The target is a gibberellin regulated protein from Pentapetalae.

Target sequence: MAVVELSIAGGEGSVPIAECPSACSVRCSATHHRGQCMDVCIDCCGKCLCVPSGTIGHKDECPCYRDMKTKEGLPKCP

Starting nanobody, numbered sequentially along the chain: EVQLQASGGGLVQAGGSLRLSCAASRSISSFFAPGWYRQAPGKQRELVASITIYDVIQYPDSVKGRFAISRDNAENTVYLQMNSLKPEDTAVYYCNTVTKSGREFWGQGTQVTVSS

Predicted starting complex, target first:
């Protein structure tokens, strides 16, 4: 599937770099570990330029974000 | 608390090149996303180039392939190499940076004028 405008909210490269903190603020707004969520989300956004829509799920919008793993092989990005 | 100083602007003929420099008063290695923006009279300020602390780079289509952002952490300086300049690139160029918390710092602009 070619990249289309319908994935703007979470498509690869769709997040302007300077907006990573704002996009992550939305993504992390429902977690009880917001500080940790923000730290990891911003790291992932700075590498993928994409944050999935909503506060949970939708990771197929951002394959780079979805597939990023910790050193231990666990999913990294919230 | 952070001061940014942009320099390197000037008058250049179409097809020419310029390199802009943005010197920071503190270490740029702690910045999340240094960048360059430009604004022509009567127009909105627009992104020209941005780079993350992970060296992921973003350009708008209007400059892609012609402009290159880079940074030198040892010199606390961010550069914008502008090649194949067009009259449409005439603007005041500003450097900025954004922290991980979303706080923005802006430098004073440097004028770039491209004559036909």
């Amino acid at each position: 599937m070619a990249v289309v405008e319908l994935s703007i909210a979470g498509g690869e490269g769709s997040v302007p770099i300077a907006e990573c903190p704002s996009a992550c603020s939305v993504r992390c707004s429902a977690t009880h570990h917001r500080g940790q969520c923000m730290d990891v989300c911003i790291d992932c956004c700075g590498k993928c330029l994409c944050v999935p829509s909503g506060t949970i799920g939708h990771k197929d919008e951002c394959p780079c974000y979805r597939d990023m793993k910790t050193k231990e092989g666990l999913p990294k990005c919230p | 608390e952070v001061q940014l100083q942009a320099s390197g602007g000037g008058l250049v003929q179409a097809g020419g090149s310029l390199r802009l420099s943005c010197a920071a008063s503190r270490s740029i290695s702690s910045f999340f996303a240094p960048g360059w923006y430009r604004q022509a009279p009567g127009k909105q300020r627009e992104l020209v180039a941005s780079i993350t602390i992970y060296d992921v780079i973003q350009y708008p289509d209007s400059v892609k392939g012609r402009f290159a952002i880079s940074r030198d952490n040892a010199e606390n300086t961010v550069y914008l190499q502008m090649n194949s300049l067009k009259p449409e690139d005439t603007a005041v160029y500003y450097c900025n940076t954004v922290t991980k918390s979303g706080r923005e710092f802006w430098g004073q602009g440097t004028q770039v004028t491209v004559s036909s």

All structures and effects on binding described here are computed by a prediction model, not measured at the bench.

Round 1 tries Y54I/V56L/G102S on the starting nanobody. In CDR2, Y54 hydrogen-bonds to target D43 and lies against D43, G46 and K47, while V56 rests on K47 and L49. In CDR3, G102 grazes target P21. The variant is expected to be a weaker binder. It has no reliable pose, but isoleucine lacks tyrosine's ring and hydroxyl, which may matter beside D43.

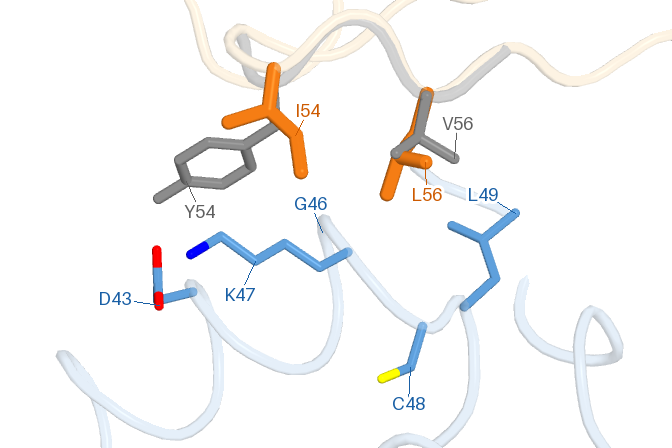
Y54I/V56L laid onto the earlier pose near target D43, G46, K47 and L49, with old side chains gray, new ones orange and target residues blue. These views use one predicted model apiece and draw its polar contacts as dashes; the discussion ignores those that don't recur across predictions.

Round 2 makes T52L/I57V in CDR2. T52 sits against target I17 and G46 and hydrogen-bonds to the G46 backbone, whereas I57 only brushes I17. Predicted binding is weaker, and the variant cannot be placed with confidence. Leucine is bulkier than threonine and has no hydroxyl, so it may fit poorly against the target's backbone.

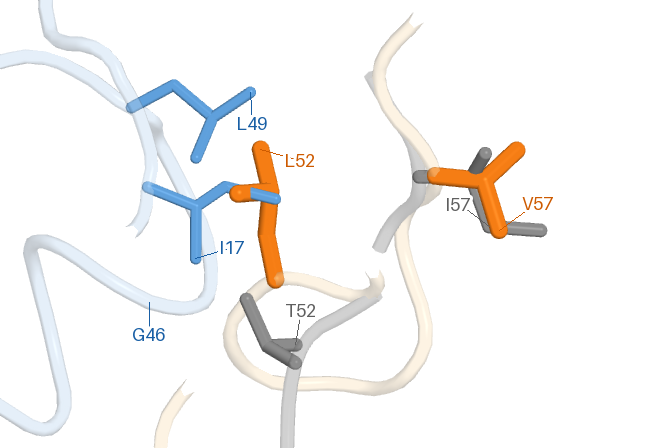
T52L/I57V overlaid on the earlier pose, beside target I17, G46 and L49.

Round 3 combines S50V/T52V/V56I. S50 contacts target I17, T52 touches I17 and G46, and V56 covers K47 and L49. This set comes out behind in the prediction, with no dependable pose. Valine keeps threonine's shape without its hydroxyl, suggesting a role for polarity at 52, though either other mutation could be responsible.

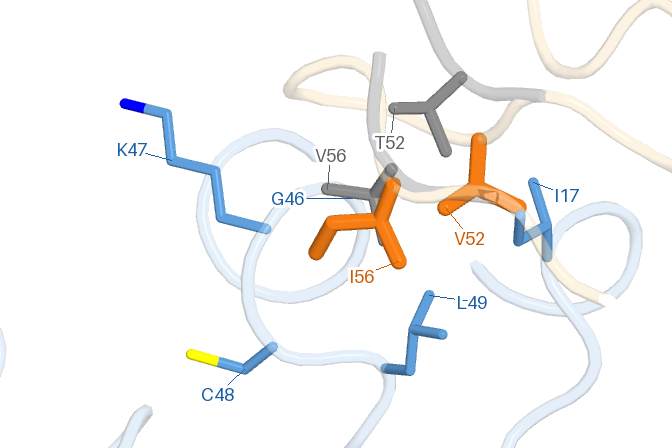
V56I and T52V on the earlier pose, with target I17, G46, K47 and L49.

Round 4 tests F32M/G102L. F32, in CDR1, nestles among target I17, C20, P21, I42 and G46, while G102 just reaches P21. The pair is predicted to weaken binding, and no convincing complex emerges. Flexible methionine may cover this largely nonpolar patch less well than a flat ring, or leucine may crowd the CDR3 loop.

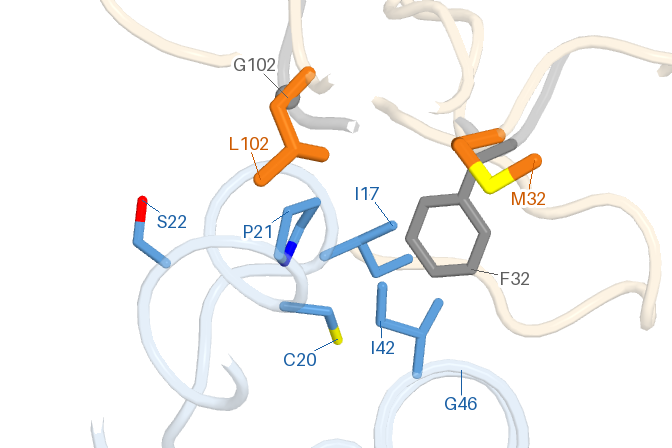
F32M/G102L superimposed on the earlier pose, near target I17, C20, P21, I42 and G46.

Round 5 brings I51N/I57L, replacing two CDR2 residues that only skim target I17. The change is predicted to be harmful, and the pose is uncertain. Such faint contacts do not explain the result.

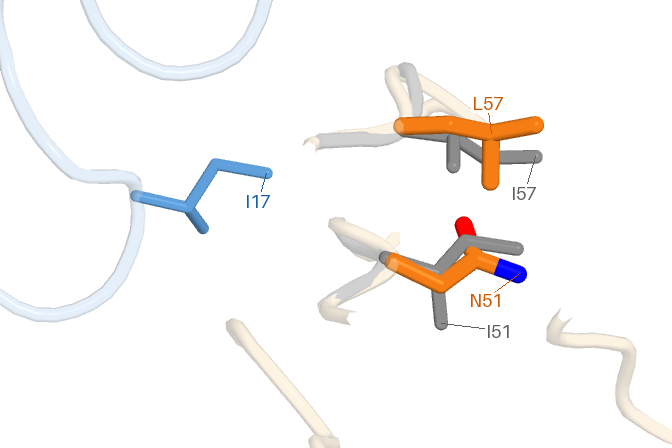
I57L and I51N on the earlier pose, beside target I17.

Round 6 introduces I51K/I57T/V98M. Both isoleucines lie at the fringe of target I17, and V98 in CDR3 rests on target A18. The variant is expected to be a much stronger binder and becomes the running best.

K51 and T57 remain marginal, but M98 now reaches both A18 and P21. The binder's unchanged K100 gains salt bridges to target D39 and D43, while its F32 loses contact with I17. Methionine's longer nonpolar chain and the new charge pairing plausibly help, although no single mutation can be credited.

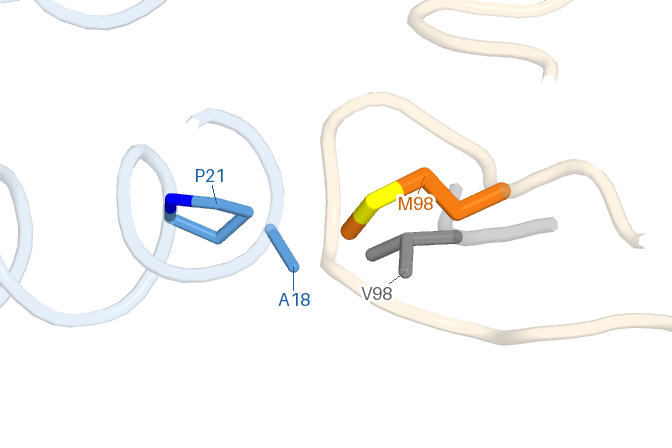
V98M with target A18 and P21.

Round 7 adds F31L/P34L, at CDR1 positions with no lasting target contact. It comes out ahead in the prediction, and both mutations are carried forward. Neither leucine engages the target steadily, but binder K100 now leans on target D39 and hydrogen-bonds to its backbone. The effect is presumably indirect, perhaps through the way the loops settle.

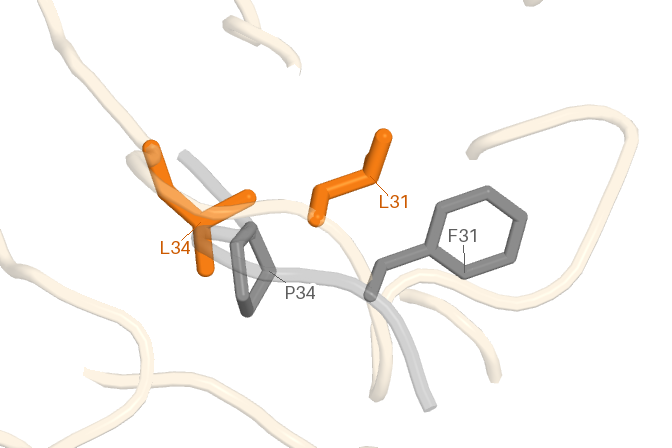
F31L/P34L, with no target residue close enough to draw.

Round 8 applies T52Y/Y54E/T57D to this running best. T52 and Y54 hydrogen-bond to target G46 and D43 respectively, and T57 grazes I17. Predicted binding is far weaker, with no trustworthy pose. Tyrosine may be too large at 52, and glutamate at 54 would bring a negative charge close to the acidic D43.

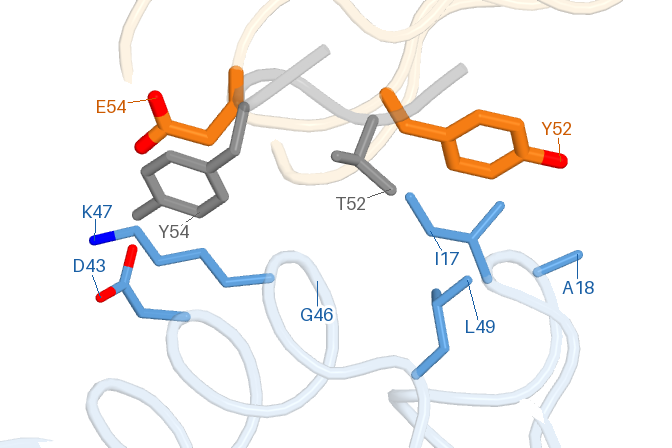
Y54E and T52Y with target I17, D43, G46 and K47 among the nearby residues.

Round 9 pairs F32E/Y54S. F32 now lies on target C20, I42 and G46, and Y54 spans D43, G46 and K47. The mutations are predicted to weaken binding sharply, leaving the placement unresolved. A charge probably suits the nonpolar patch badly, and serine, despite its hydroxyl, is likely too short to stand in for tyrosine.

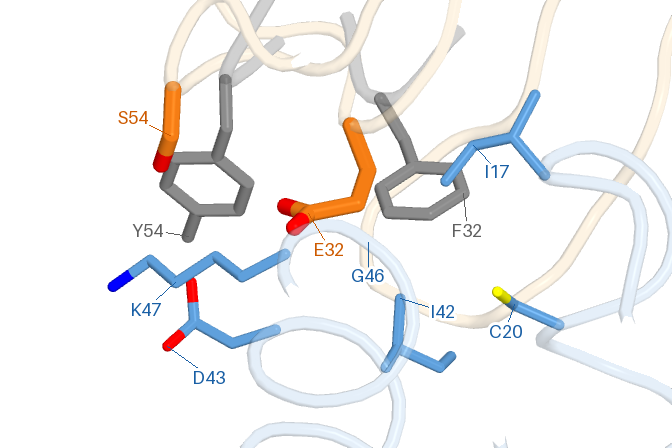
F32E/Y54S near target C20, I42, D43, G46 and K47.

Round 10 turns to CDR3 with S101G/E104Q. S101 lightly touches target P21, and E104 brushes target M1. The pair is predicted to be helpful and joins the running best. G101 still only grazes P21, and Q104 has no steady contact, so the contacts offer little explanation. Glycine's backbone freedom might ease the loop beside binder K100, or removing a negative charge might help near the target's acidic residues.

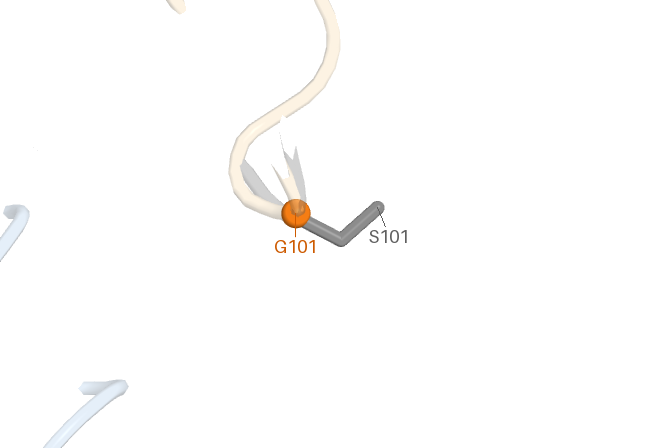
S101G, with no target residue near enough to show.

Round 11 tries T57I/G101S, restoring two starting residues. T57 skims target I17 and L49, and G101 skims P21. The variant is expected to be a weaker binder than the running best. I57 makes no steady contact, and S101 touches P21 as faintly as glycine does. At least one of T57 and G101 therefore seems useful, for reasons the contacts leave unclear.

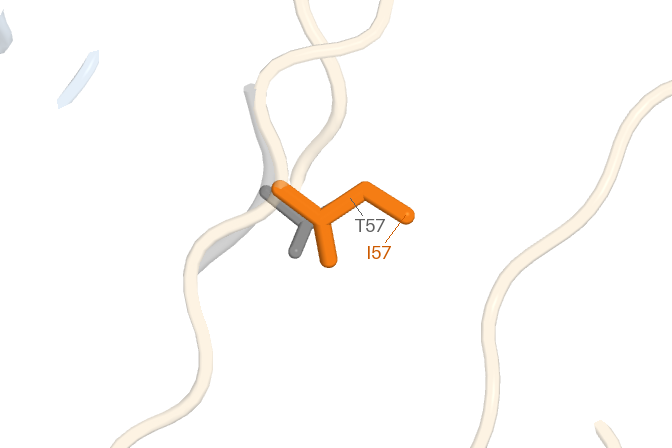
T57I, with no target residue within drawing range.

Round 12 makes T52S/Q58K. T52 lies on target I17 and G46, while Q58 in CDR2 hydrogen-bonds to the backbone of V15 and I17 and rests against P16, I17 and L49. It comes out behind in the prediction.

S52 keeps threonine's contacts, and binder F32 regains I17. K58 stays on P16 and L49 but exchanges glutamine's hydrogen bonds for one to the backbone of target G13. An amide can both donate and accept hydrogen bonds, whereas lysine only donates, so it may match this exposed backbone less well.

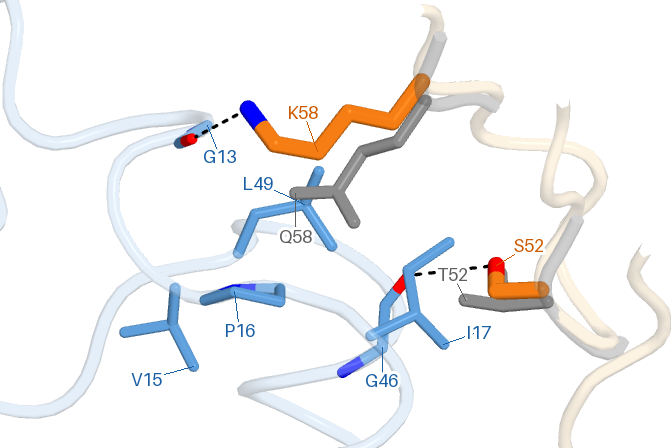
Q58K and T52S with target G13, V15, P16, I17, G46 and L49.

Round 13 tests K51I/T52S. K51 barely reaches target I17, and T52 contacts I17 and hydrogen-bonds to G46. Predicted binding is weaker. Both replacements keep the old contacts, which therefore cannot account for the decline. Threonine's methyl may give a snugger fit, or lysine at 51 may contribute indirectly.

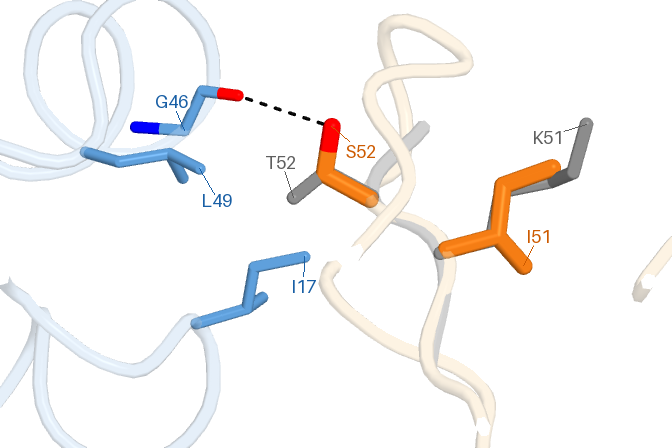
T52S and K51I near target I17, G46 and L49.

Round 14 combines F32E/Y54M, replacing the ring on target C20, I42 and G46 and the ring on D43, G46 and K47. This is predicted to be very harmful, and no credible pose is found. Methionine offers nonpolar bulk but no hydroxyl for D43. Since F32E is shared with round 9, it alone could explain both results.

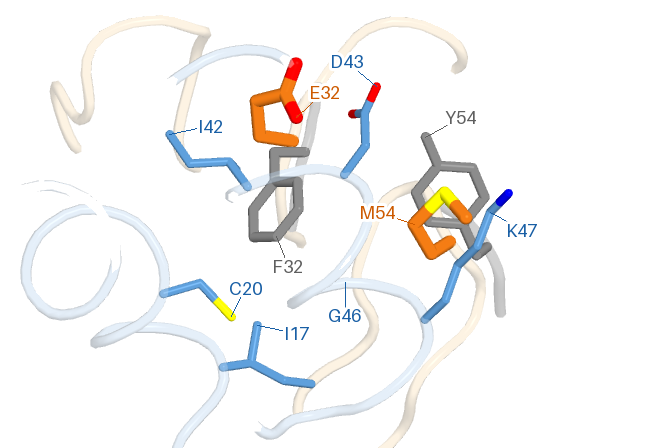
Y54M and F32E laid onto the earlier pose, near target C20, I42, D43, G46 and K47.

Round 15 brings T52S/V56L. T52 touches target I17 and G46, and V56 sits on K47 and L49. The pair is predicted to weaken binding. L56 keeps valine's partners, but S52 retains only I17 and loses the G46 hydrogen bond. Serine holds that bond in rounds 12 and 13, so the larger neighbour at 56 may be shifting the loop.

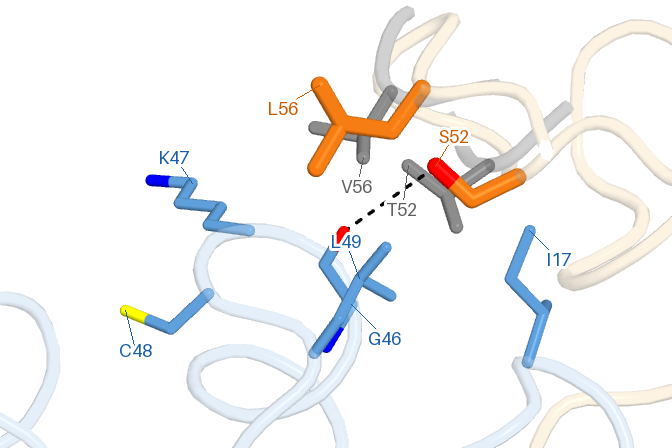
V56L and T52S with target I17, G46, K47 and L49.

Round 16 introduces V56N/Q58E. V56 rests on target K47 and L49, and Q58 hydrogen-bonds to the V15 and I17 backbone. The variant falls far behind in the prediction.

N56 gains hydrogen bonds to the G46 and K47 backbone and keeps L49, but no longer packs against K47. E58 holds P16 and I17 yet loses L49 and the bond to V15, and binder K100 loses its backbone bond to target D39. Glutamate lacks the amide's hydrogen-bond donor, and the new bonds at 56 may not repay the cost of burying a polar group.

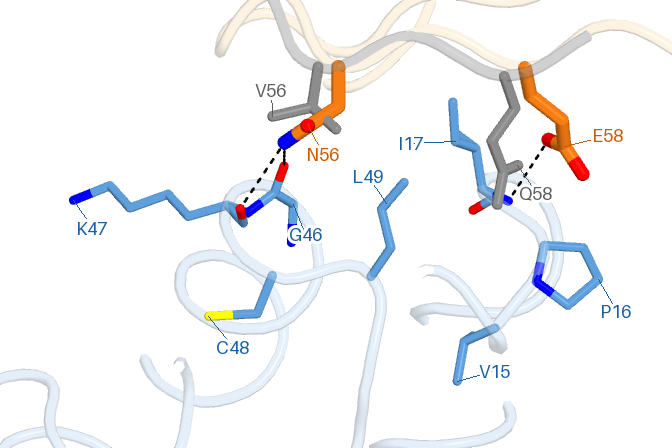
Q58E and V56N with target V15, P16, I17, G46, K47 and L49.

The best design overall comes from round 10 and carries F31L/P34L/I51K/I57T/V98M/S101G/E104Q. It is expected to be a much stronger binder than the start, and its interface is modelled with confidence.

Final sequence: EVQLQASGGGLVQAGGSLRLSCAASRSISSLFALGWYRQAPGKQRELVASKTIYDVTQYPDSVKGRFAISRDNAENTVYLQMNSLKPEDTAVYYCNTMTKGGRQFWGQGTQVTVSS

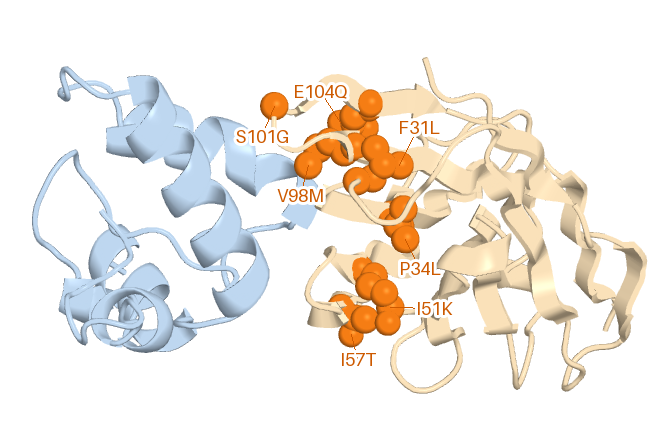
The whole final complex, with the target pale blue, the binder pale orange and side chains that differ from the start as orange spheres.

Against this target, the predictions favor a binder that covers nonpolar helix surfaces and supplies well-placed polar partners around them. Binder position 32 suits an aromatic ring over target C20, I42 and G46. Position 54 suits tyrosine, whose ring covers G46 and K47 and whose hydroxyl can reach D43. Threonine at 52 is small enough to sit by I17 while bonding to the G46 backbone, compact valine at 56 fits K47 and L49, and glutamine at 58 pairs with the V15 and I17 backbone. In CDR3, the favored design has a long nonpolar methionine at 98 across A18 and P21, and a lysine at 100 engaging D39 and D43.

The predictions argue against removing the rings at 32 and 54, changing the size or polarity of 52 and 56, or placing a charge at 32, 54 or 58. Because every round changes several residues, these preferences remain inferences. The predicted gains come from keeping those anchors and adjusting the residues around them.